# Design review: a minibinder against a bacterial Pleckstrin homology domain

The target was a bacterial Pleckstrin homology domain-containing protein from Ammoniphilus sp. CFH 90114, possibly a single domain of it.

Target sequence: MSLQISLHIQERLEKGKSAQLMQMEASSFFHYLEREMSCTDKVYISKKRMFFYCDQVRYDYKLNGNYIVREVDSKGWIEVCLYVKEFDISPTPGGIKIKLIMQRGTTKWQAQTILAYSL

Starting 90-residue binder: MSEEEYLRLYRAYYEELRRKLEALLEAAKDPALKRKIREHLELLRDVYEEYVSWFKTGKMEARQGSKAMLDAKADFSRVVEESARRVAAE

The predicted pose of the binder on its target:
């Protein structure tokens, strides 16, 4: 009984660590994206991709395998969020809603936010 | 605005902008500029198809759809203008 309880606690702690890593990845990505969106009041959405124009420069965010990738004017790309299985974007009256389905190993995590346009 | 009026108007805007970008693609000489214009055409099509789908399936209200259409027209008109300036500068 004591050994079974100890193993159960270790497993819960390891799943908690994995979920915390994915939550940190998602939070960092949402913050990064919010800052970049501050220059626009419109985002274009096409399934697994979003883009917007800031001073005629196009910013793209798209799912590539299990990473969200950022590109500027189709040049250079940066991985901005790891562990992503689904990148779901939808419009809201004053911004966008983003839902991420994430997975690290056998642990799954869901993160979502609503990002409002700066006015 | 009715669904039929929205779709007709958006199709007209899309086709006008598409024709302009296609003409610029044909006129452009720099391969890098040609690739950029082809990408603009792909994005224009993707936005048009997605917004039409959202409007038809009720994911956008008519007022939201009208604003989104006008925003897209404005942004892609600026893209057309910038592409035209770059072709002229060749």
């Amino acid at each position: 009984m004591s050994l079974q309880i100890s193993l159960h606690i270790q497993e819960r702690l390891e799943k908690g660590k994995s979920a915390q890593l994915m939550q940190m990845e998602a939070s960092s990505f949402f913050h990064y994206l919010e800052r970049e969106m501050s220059c626009t009041d419109k985002v274009y959405i096409s399934k697994k991709r979003m883009f917007f124009y800031c001073d005629q420069v196009r910013y793209d965010y798209k799912l590539n395998g299990n990473y969200i990738v950022r590109e500027v004017d189709s040049k250079g790309w940066i991985e901005v969020c790891l562990y992503v299985k689904e990148f779901d974007i939808s419009p809201t009256p004053g911004g966008i809603k983003i839902k991420l389905i994430m997975q690290r190993g056998t642990t799954k995590w869901q993160a979502q936010t609503i990002l409002a346009y700066s006015l | 605005m009715s669904e039929e009026e929205y779709l007709r108007l958006y199709r007209a805007y899309y086709e006008e902008l598409r024709r302009k970008l296609e003409a610029l693609l044909e006129a452009a000489k720099d391969p890098a500029l040609k690739r950029k214009i082809r990408e603009h055409l792909e994005l224009l099509r993707d936005v048009y198809e997605e917004y039409v789908s959202w409007f038809k399936t009720g994911k956008m209200e008519a007022r939201q759809g009208s604003k989104a259409m006008l925003d897209a027209k404005a942004d892609f008109s600026r893209v057309v203008e910038e592409s035209a300036r770059r072709v002229a500068a060749e």

All structures and changes in binding described here were computed, and none was checked by experiment.

The starting design laid its second and third helices across the target's strands. On helix 2, Glu39 paired with target Arg58, Leu43 and Val47 covered target Phe51, and Trp54 rested against target Ile45 and Pro91. On helix 3, Asp71 and Asp75 met target Lys42 and Tyr44, while Phe76 and Val79 lay against target Phe51 and Tyr53, respectively.

## The two contact helices

Trial 1 combined p.Ser53Glu and p.Arg78Lys. Binder Ser53 had no steady partner, and Arg78 only grazed target Gln56. The pair was predicted to hinder binding. The variant could not be placed reliably on the target, and such sparse contacts did not explain why.

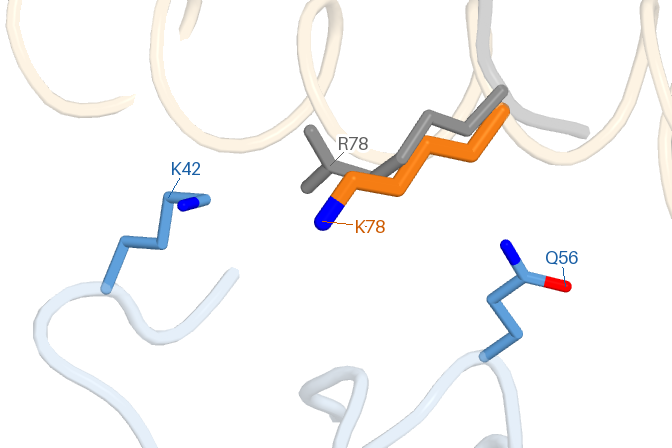
The p.Arg78Lys edit overlaid on the earlier pose near target Lys42 and Gln56, with the old side chain gray, the new one orange and target residues blue. Each close-up shows one of several predicted models, with close polar atoms joined by dashes; the text counts only contacts that most of the models share.

Trial 2 made p.Glu39Arg and p.Leu43Lys. Binder Glu39 had a salt bridge to target Arg58 and a hydrogen bond to target Ser74, while Leu43 touched target Phe51 and Arg58. In the model, these edits seemed to disfavor complex formation. No dependable pose emerged, plausibly because two new positive charges faced target Arg58.

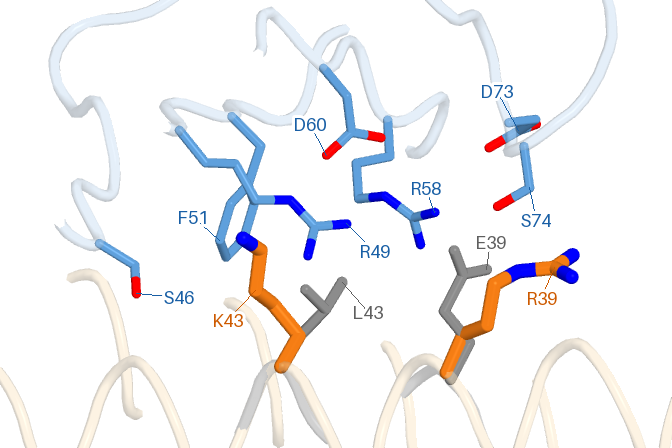
The p.Glu39Arg and p.Leu43Lys edits overlaid on the earlier pose near target Phe51, Arg58 and Ser74.

Trial 3 paired p.Glu50Pro with p.Arg78Ser, replacing residues that leaned on target Ser46 and brushed target Gln56, respectively. The combination appeared unfavorable to predicted binding. Its placement was uncertain. Proline may have disrupted helix 2, although neither edit was tested alone.

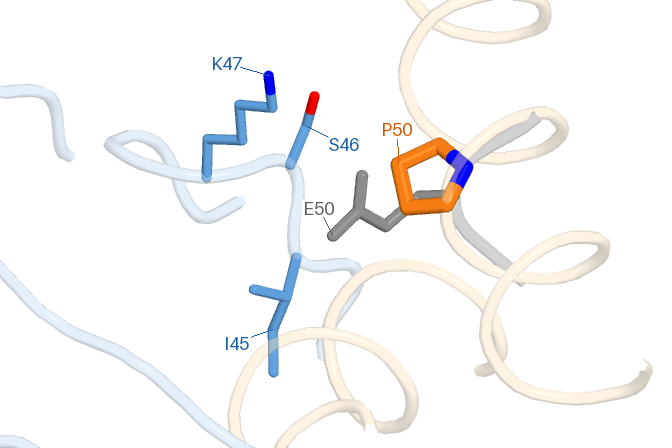
The p.Glu50Pro edit overlaid on the earlier pose near target Ile45, Ser46 and Lys47.

Trial 4 introduced p.Glu39Asp, shortening the partner of target Arg58 and Ser74, and p.Glu61Asp, at a loop position without steady contacts. Predicted affinity increased, and both edits entered the working design. Binder Asp39 kept the salt bridge and hydrogen bond, while neighboring His40 gained hydrogen bonds to target Tyr53 and Arg58. The shorter acid may have let the helix settle more favorably.

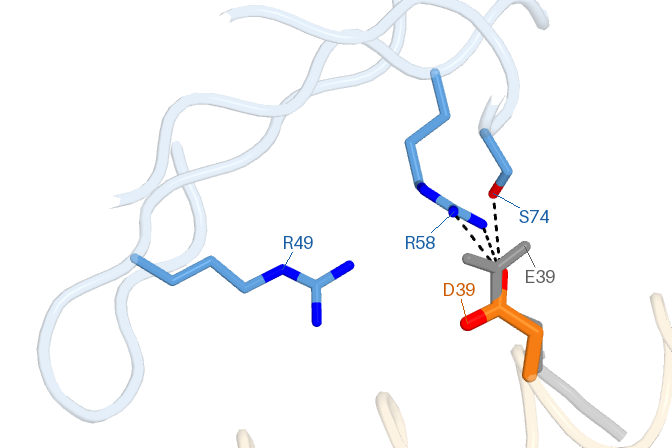
The p.Glu39Asp edit beside target Arg49, Arg58 and Ser74.

## Along target Lys42 to Lys47

Trial 5 made p.Asp71Gly and p.Ala72Lys. Binder Asp71 touched target Lys42 and shared a backbone hydrogen bond with target Tyr44, which binder Ala72 just reached. The pair was predicted to be strongly affinity-reducing. No reliable pose was found. Glycine may have loosened helix 3, or lysine may have crowded the tyrosine.

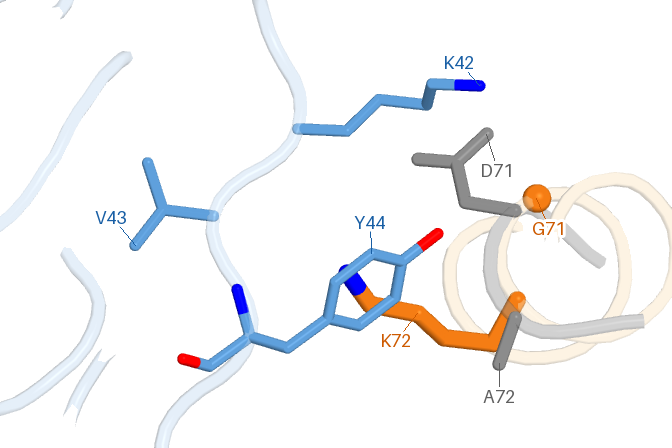
The p.Asp71Gly and p.Ala72Lys edits overlaid on the earlier pose near target Lys42, Val43 and Tyr44.

Trial 6 tested p.Glu50Asp, where the glutamate now hydrogen-bonded to the backbone of target Lys47. Given this edit, the model expected improved binding, and it was carried forward. Binder Asp50 kept that bond, and both it and Trp54 gained packing against target Ser46 and Lys47. Removing one methylene probably let this end of helix 2 fit more snugly.

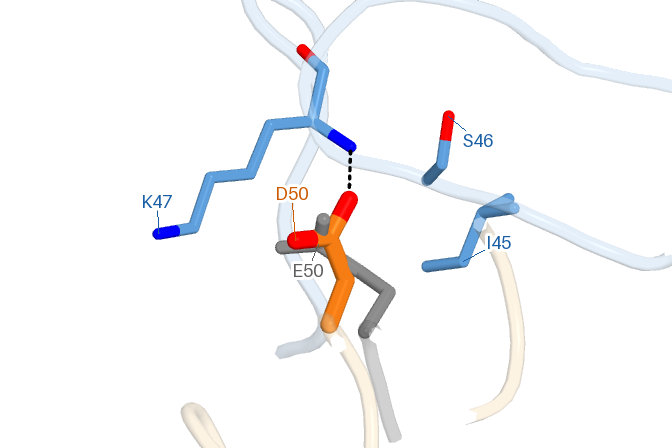
The p.Glu50Asp edit beside target Ile45, Ser46 and Lys47.

Trial 7, p.Asp75Phe, replaced a residue that hydrogen-bonded to target Tyr44 and lay against both it and target Tyr53. The edit was predicted to hinder binding severely. The binder had no convincing placement. Phenylalanine's side chain cannot supply that hydrogen bond, and its ring may have been too bulky beside the tyrosines.

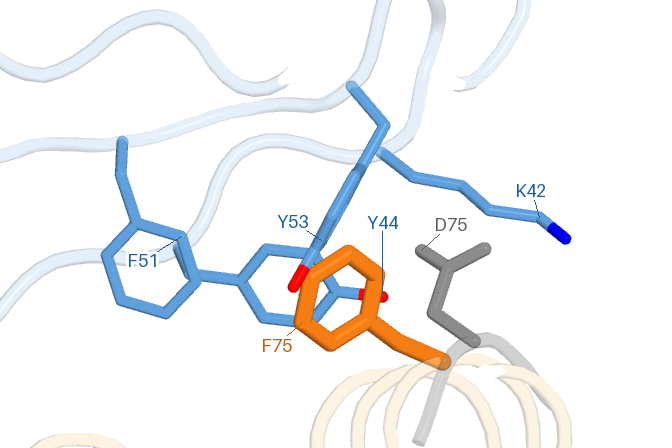
The p.Asp75Phe edit overlaid on the earlier pose near target Lys42, Tyr44, Phe51 and Tyr53.

Trial 8 made p.Trp54Leu, where the tryptophan spanned target Ile45, Ser46, Lys47, Ser90 and Pro91. Relative to the working design, this seemed to strongly disfavor the modelled complex. New contacts could not be assigned with confidence, but leucine was probably too small to bridge both target segments.

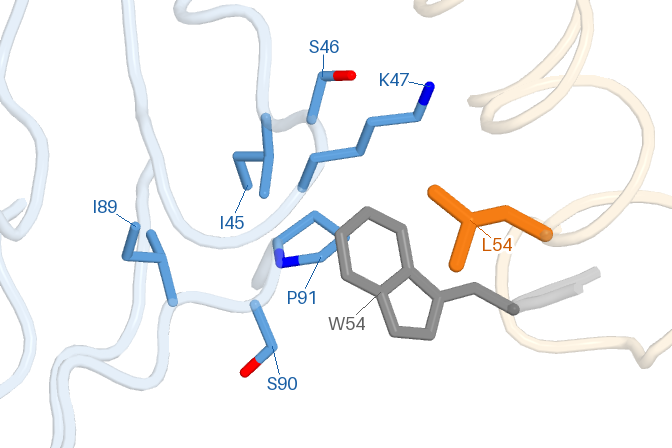
The p.Trp54Leu edit beside target Ile45 to Lys47 and Ile89 to Pro91.

## Around target Arg49 and Arg58, and the flanking contacts

Trial 9 combined p.Leu43Ile and p.Met60Ile. Binder Leu43 touched target Arg49, Phe51 and Arg58, while Met60, in a loop, touched target Pro91. Together they appeared highly favorable to predicted binding, and both joined the working design. Binder Ile43 let go of target Arg58, and Ile60 stayed on target Pro91. Salt bridges appeared from binder Lys36 to target Asp73 and binder Asp46 to target Arg49, although some hydrogen bonds were lost. Either branched side chain might have adjusted the fit.

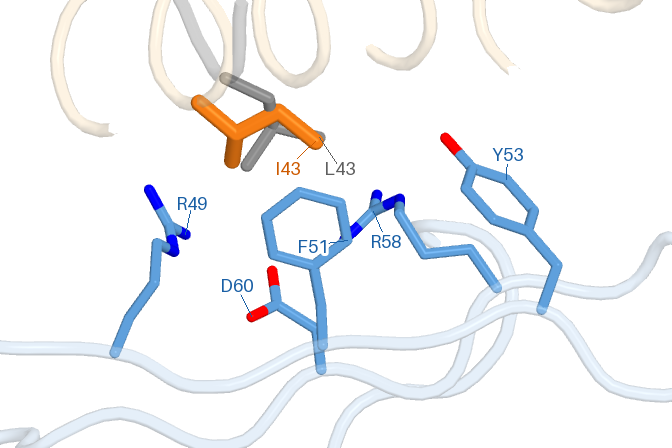
The p.Leu43Ile edit beside target Arg49, Phe51 and Arg58.

Trial 10 made p.Asp39Glu and p.Arg78Lys. Binder Asp39 engaged target Arg58 and Ser74, close to the like charge of target Glu71, and Arg78 on the binder rested on target Gln56. The variant's computed affinity fell sharply. Glu39 kept both favorable partners, but Lys78 had no steady contact. Hydrogen bonds from binder His40 to target Tyr53 and binder Ser53 to target Lys47 disappeared, suggesting a shift along helix 2.

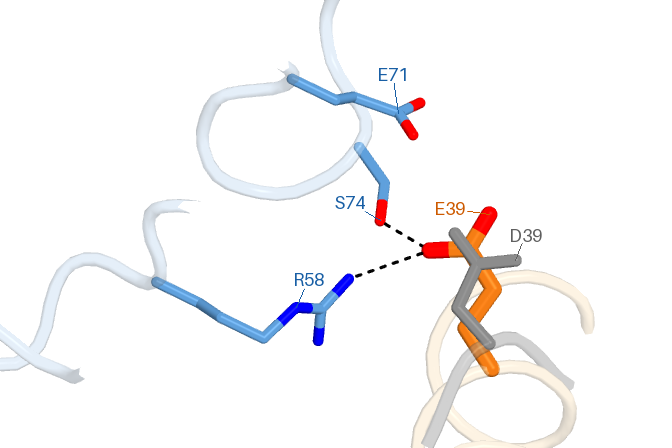
The p.Asp39Glu edit beside target Arg58, Glu71 and Ser74.

Trial 11 coupled p.Asp39Glu with p.Ile43Leu, changing the acid on target Arg58 and Ser74 and the residue covering target Arg49 and Phe51. The prediction classed the pair as affinity-reducing. Binder Leu43 regained target Arg58, and Glu39 added a salt bridge to target Arg49 but approached target Asp60. That repulsion, with the same two hydrogen bonds lost, may have outweighed the gains.

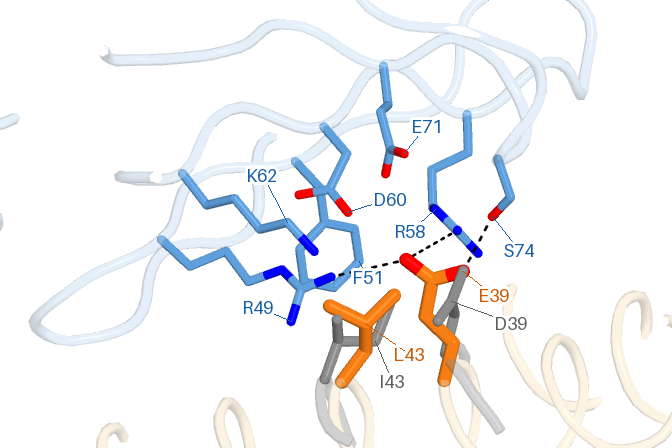
The p.Asp39Glu and p.Ile43Leu edits beside target Arg49, Phe51, Arg58 and Asp60.

Trial 12 tested p.His40Asn, where the histidine hydrogen-bonded to target Tyr53 and lay against target Arg58. The model expected greatly diminished binding. Binder Asn40 hydrogen-bonded to target Arg58 instead, and the salt bridges from binder Lys36 and Asp46 vanished. The small amide apparently could not match the ring's reach and packing.

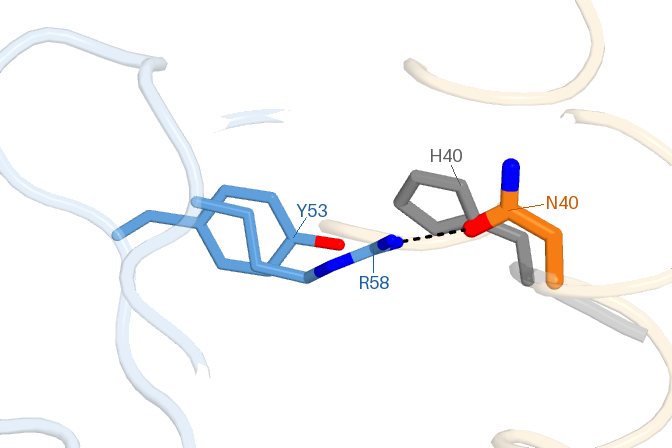
The p.His40Asn edit beside target Tyr53 and Arg58.

Trial 13 made p.Arg35His and p.Asp50Gln, whose original residues hydrogen-bonded to the backbones of target Ser74 and Lys47, respectively. The pair was predicted to hinder binding. Binder His35 found no steady partner, while Gln50 kept its hydrogen bond but no longer packed against target Lys47. Either loss could have contributed.

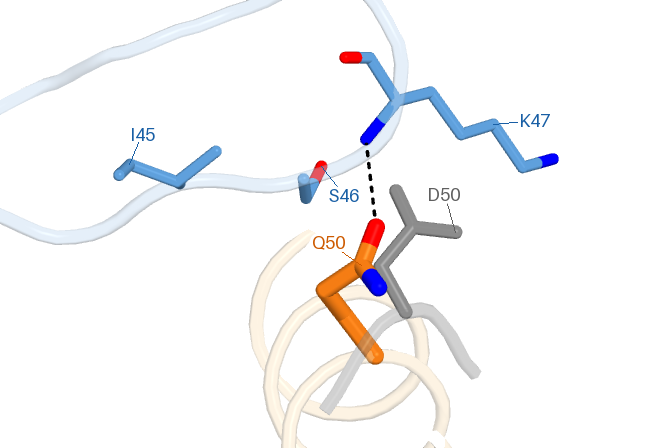
The p.Asp50Gln edit beside target Ile45, Ser46 and Lys47.

Trial 14 applied p.Ile43Leu alone, at the contact with target Arg49 and Phe51. Predicted complex formation seemed essentially unaffected, and the working design kept Ile43. Leucine added contact with target Arg58, while the salt bridges from binder Lys36 and Asp46 dropped away. This suggested that those bridges were dispensable and that p.Met60Ile supplied most of trial 9's gain, though its unchanged partner did not reveal why.

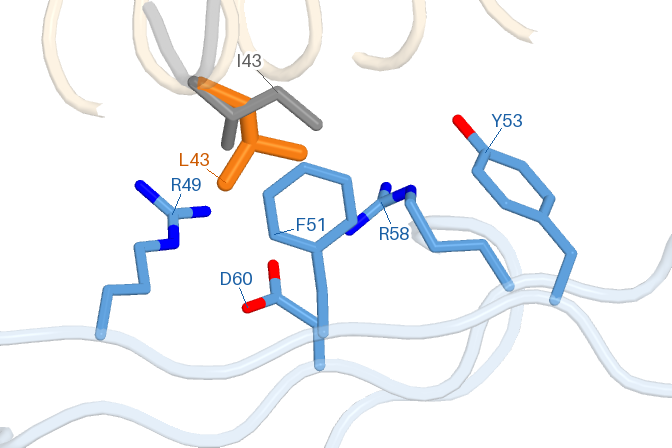
The p.Ile43Leu edit beside target Arg49, Phe51 and Arg58.

Trial 15, p.Glu42Pro, replaced a salt-bridge partner of target Arg49. Modelled affinity dropped far below that of the working design. Binder Pro42 made no steady contact, and binder Asp46 also lost target Arg49. Proline likely distorted helix 2 as well as removing a charge.

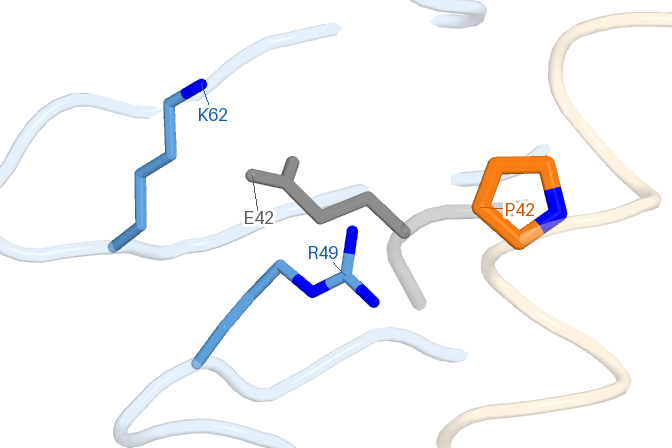
The p.Glu42Pro edit beside target Arg49 and Lys62.

Trial 16 applied p.Asp39Glu alone, at the contact with target Arg58 and Ser74. It was computed to be strongly affinity-reducing. Binder Glu39 held both partners, but binder His40 and Ser53 again lost their hydrogen bonds, and Glu42 lost its bridge to target Arg49. Those hydrogen bonds disappeared with every return to glutamate, suggesting that its extra length displaced the helix.

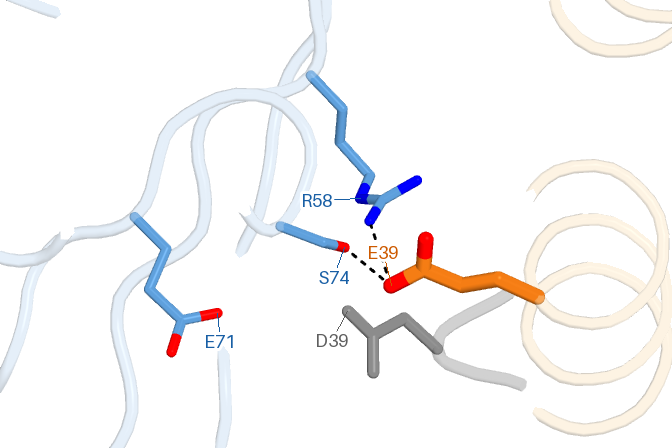
The p.Asp39Glu edit with target Arg58, Glu71 and Ser74.

## The whole interface

The best design came from trial 9 and carried p.Glu39Asp, p.Leu43Ile, p.Glu50Asp, p.Met60Ile and p.Glu61Asp. It was predicted to bind far better than the start, with a confidently modelled interface.

Final sequence: MSEEEYLRLYRAYYEELRRKLEALLEAAKDPALKRKIRDHLEILRDVYEDYVSWFKTGKIDARQGSKAMLDAKADFSRVVEESARRVAAE

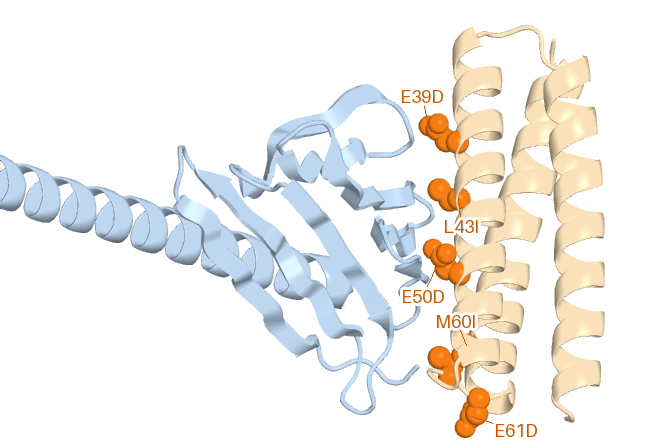
The final complex, with the target pale blue, the binder pale orange and side chains that differ from the start as orange spheres.

The predictions favored short acids on binder helix 2: Asp39 facing target Arg58 and Ser74, and Asp50 against target Ser46 and Lys47. They also favored binder His40 reaching target Tyr53, a broad aromatic Trp54 spanning target Ile45 and Pro91, and Ile60 beside that proline. Position 43 accepted either leucine or isoleucine over target Phe51. On helix 3, they supported keeping Asp75 and the Asp71 and Ala72 pair around target Tyr44.

They disfavored lengthening the acids at binder positions 39 and 50, shrinking His40 or Trp54, and placing a bulky hydrophobic ring at 75. Variants with proline in helix 2, or with positive charges at both 39 and 43, also fared worse. Extra salt bridges did not reliably improve predicted binding, and side-chain length and fit appeared to matter more.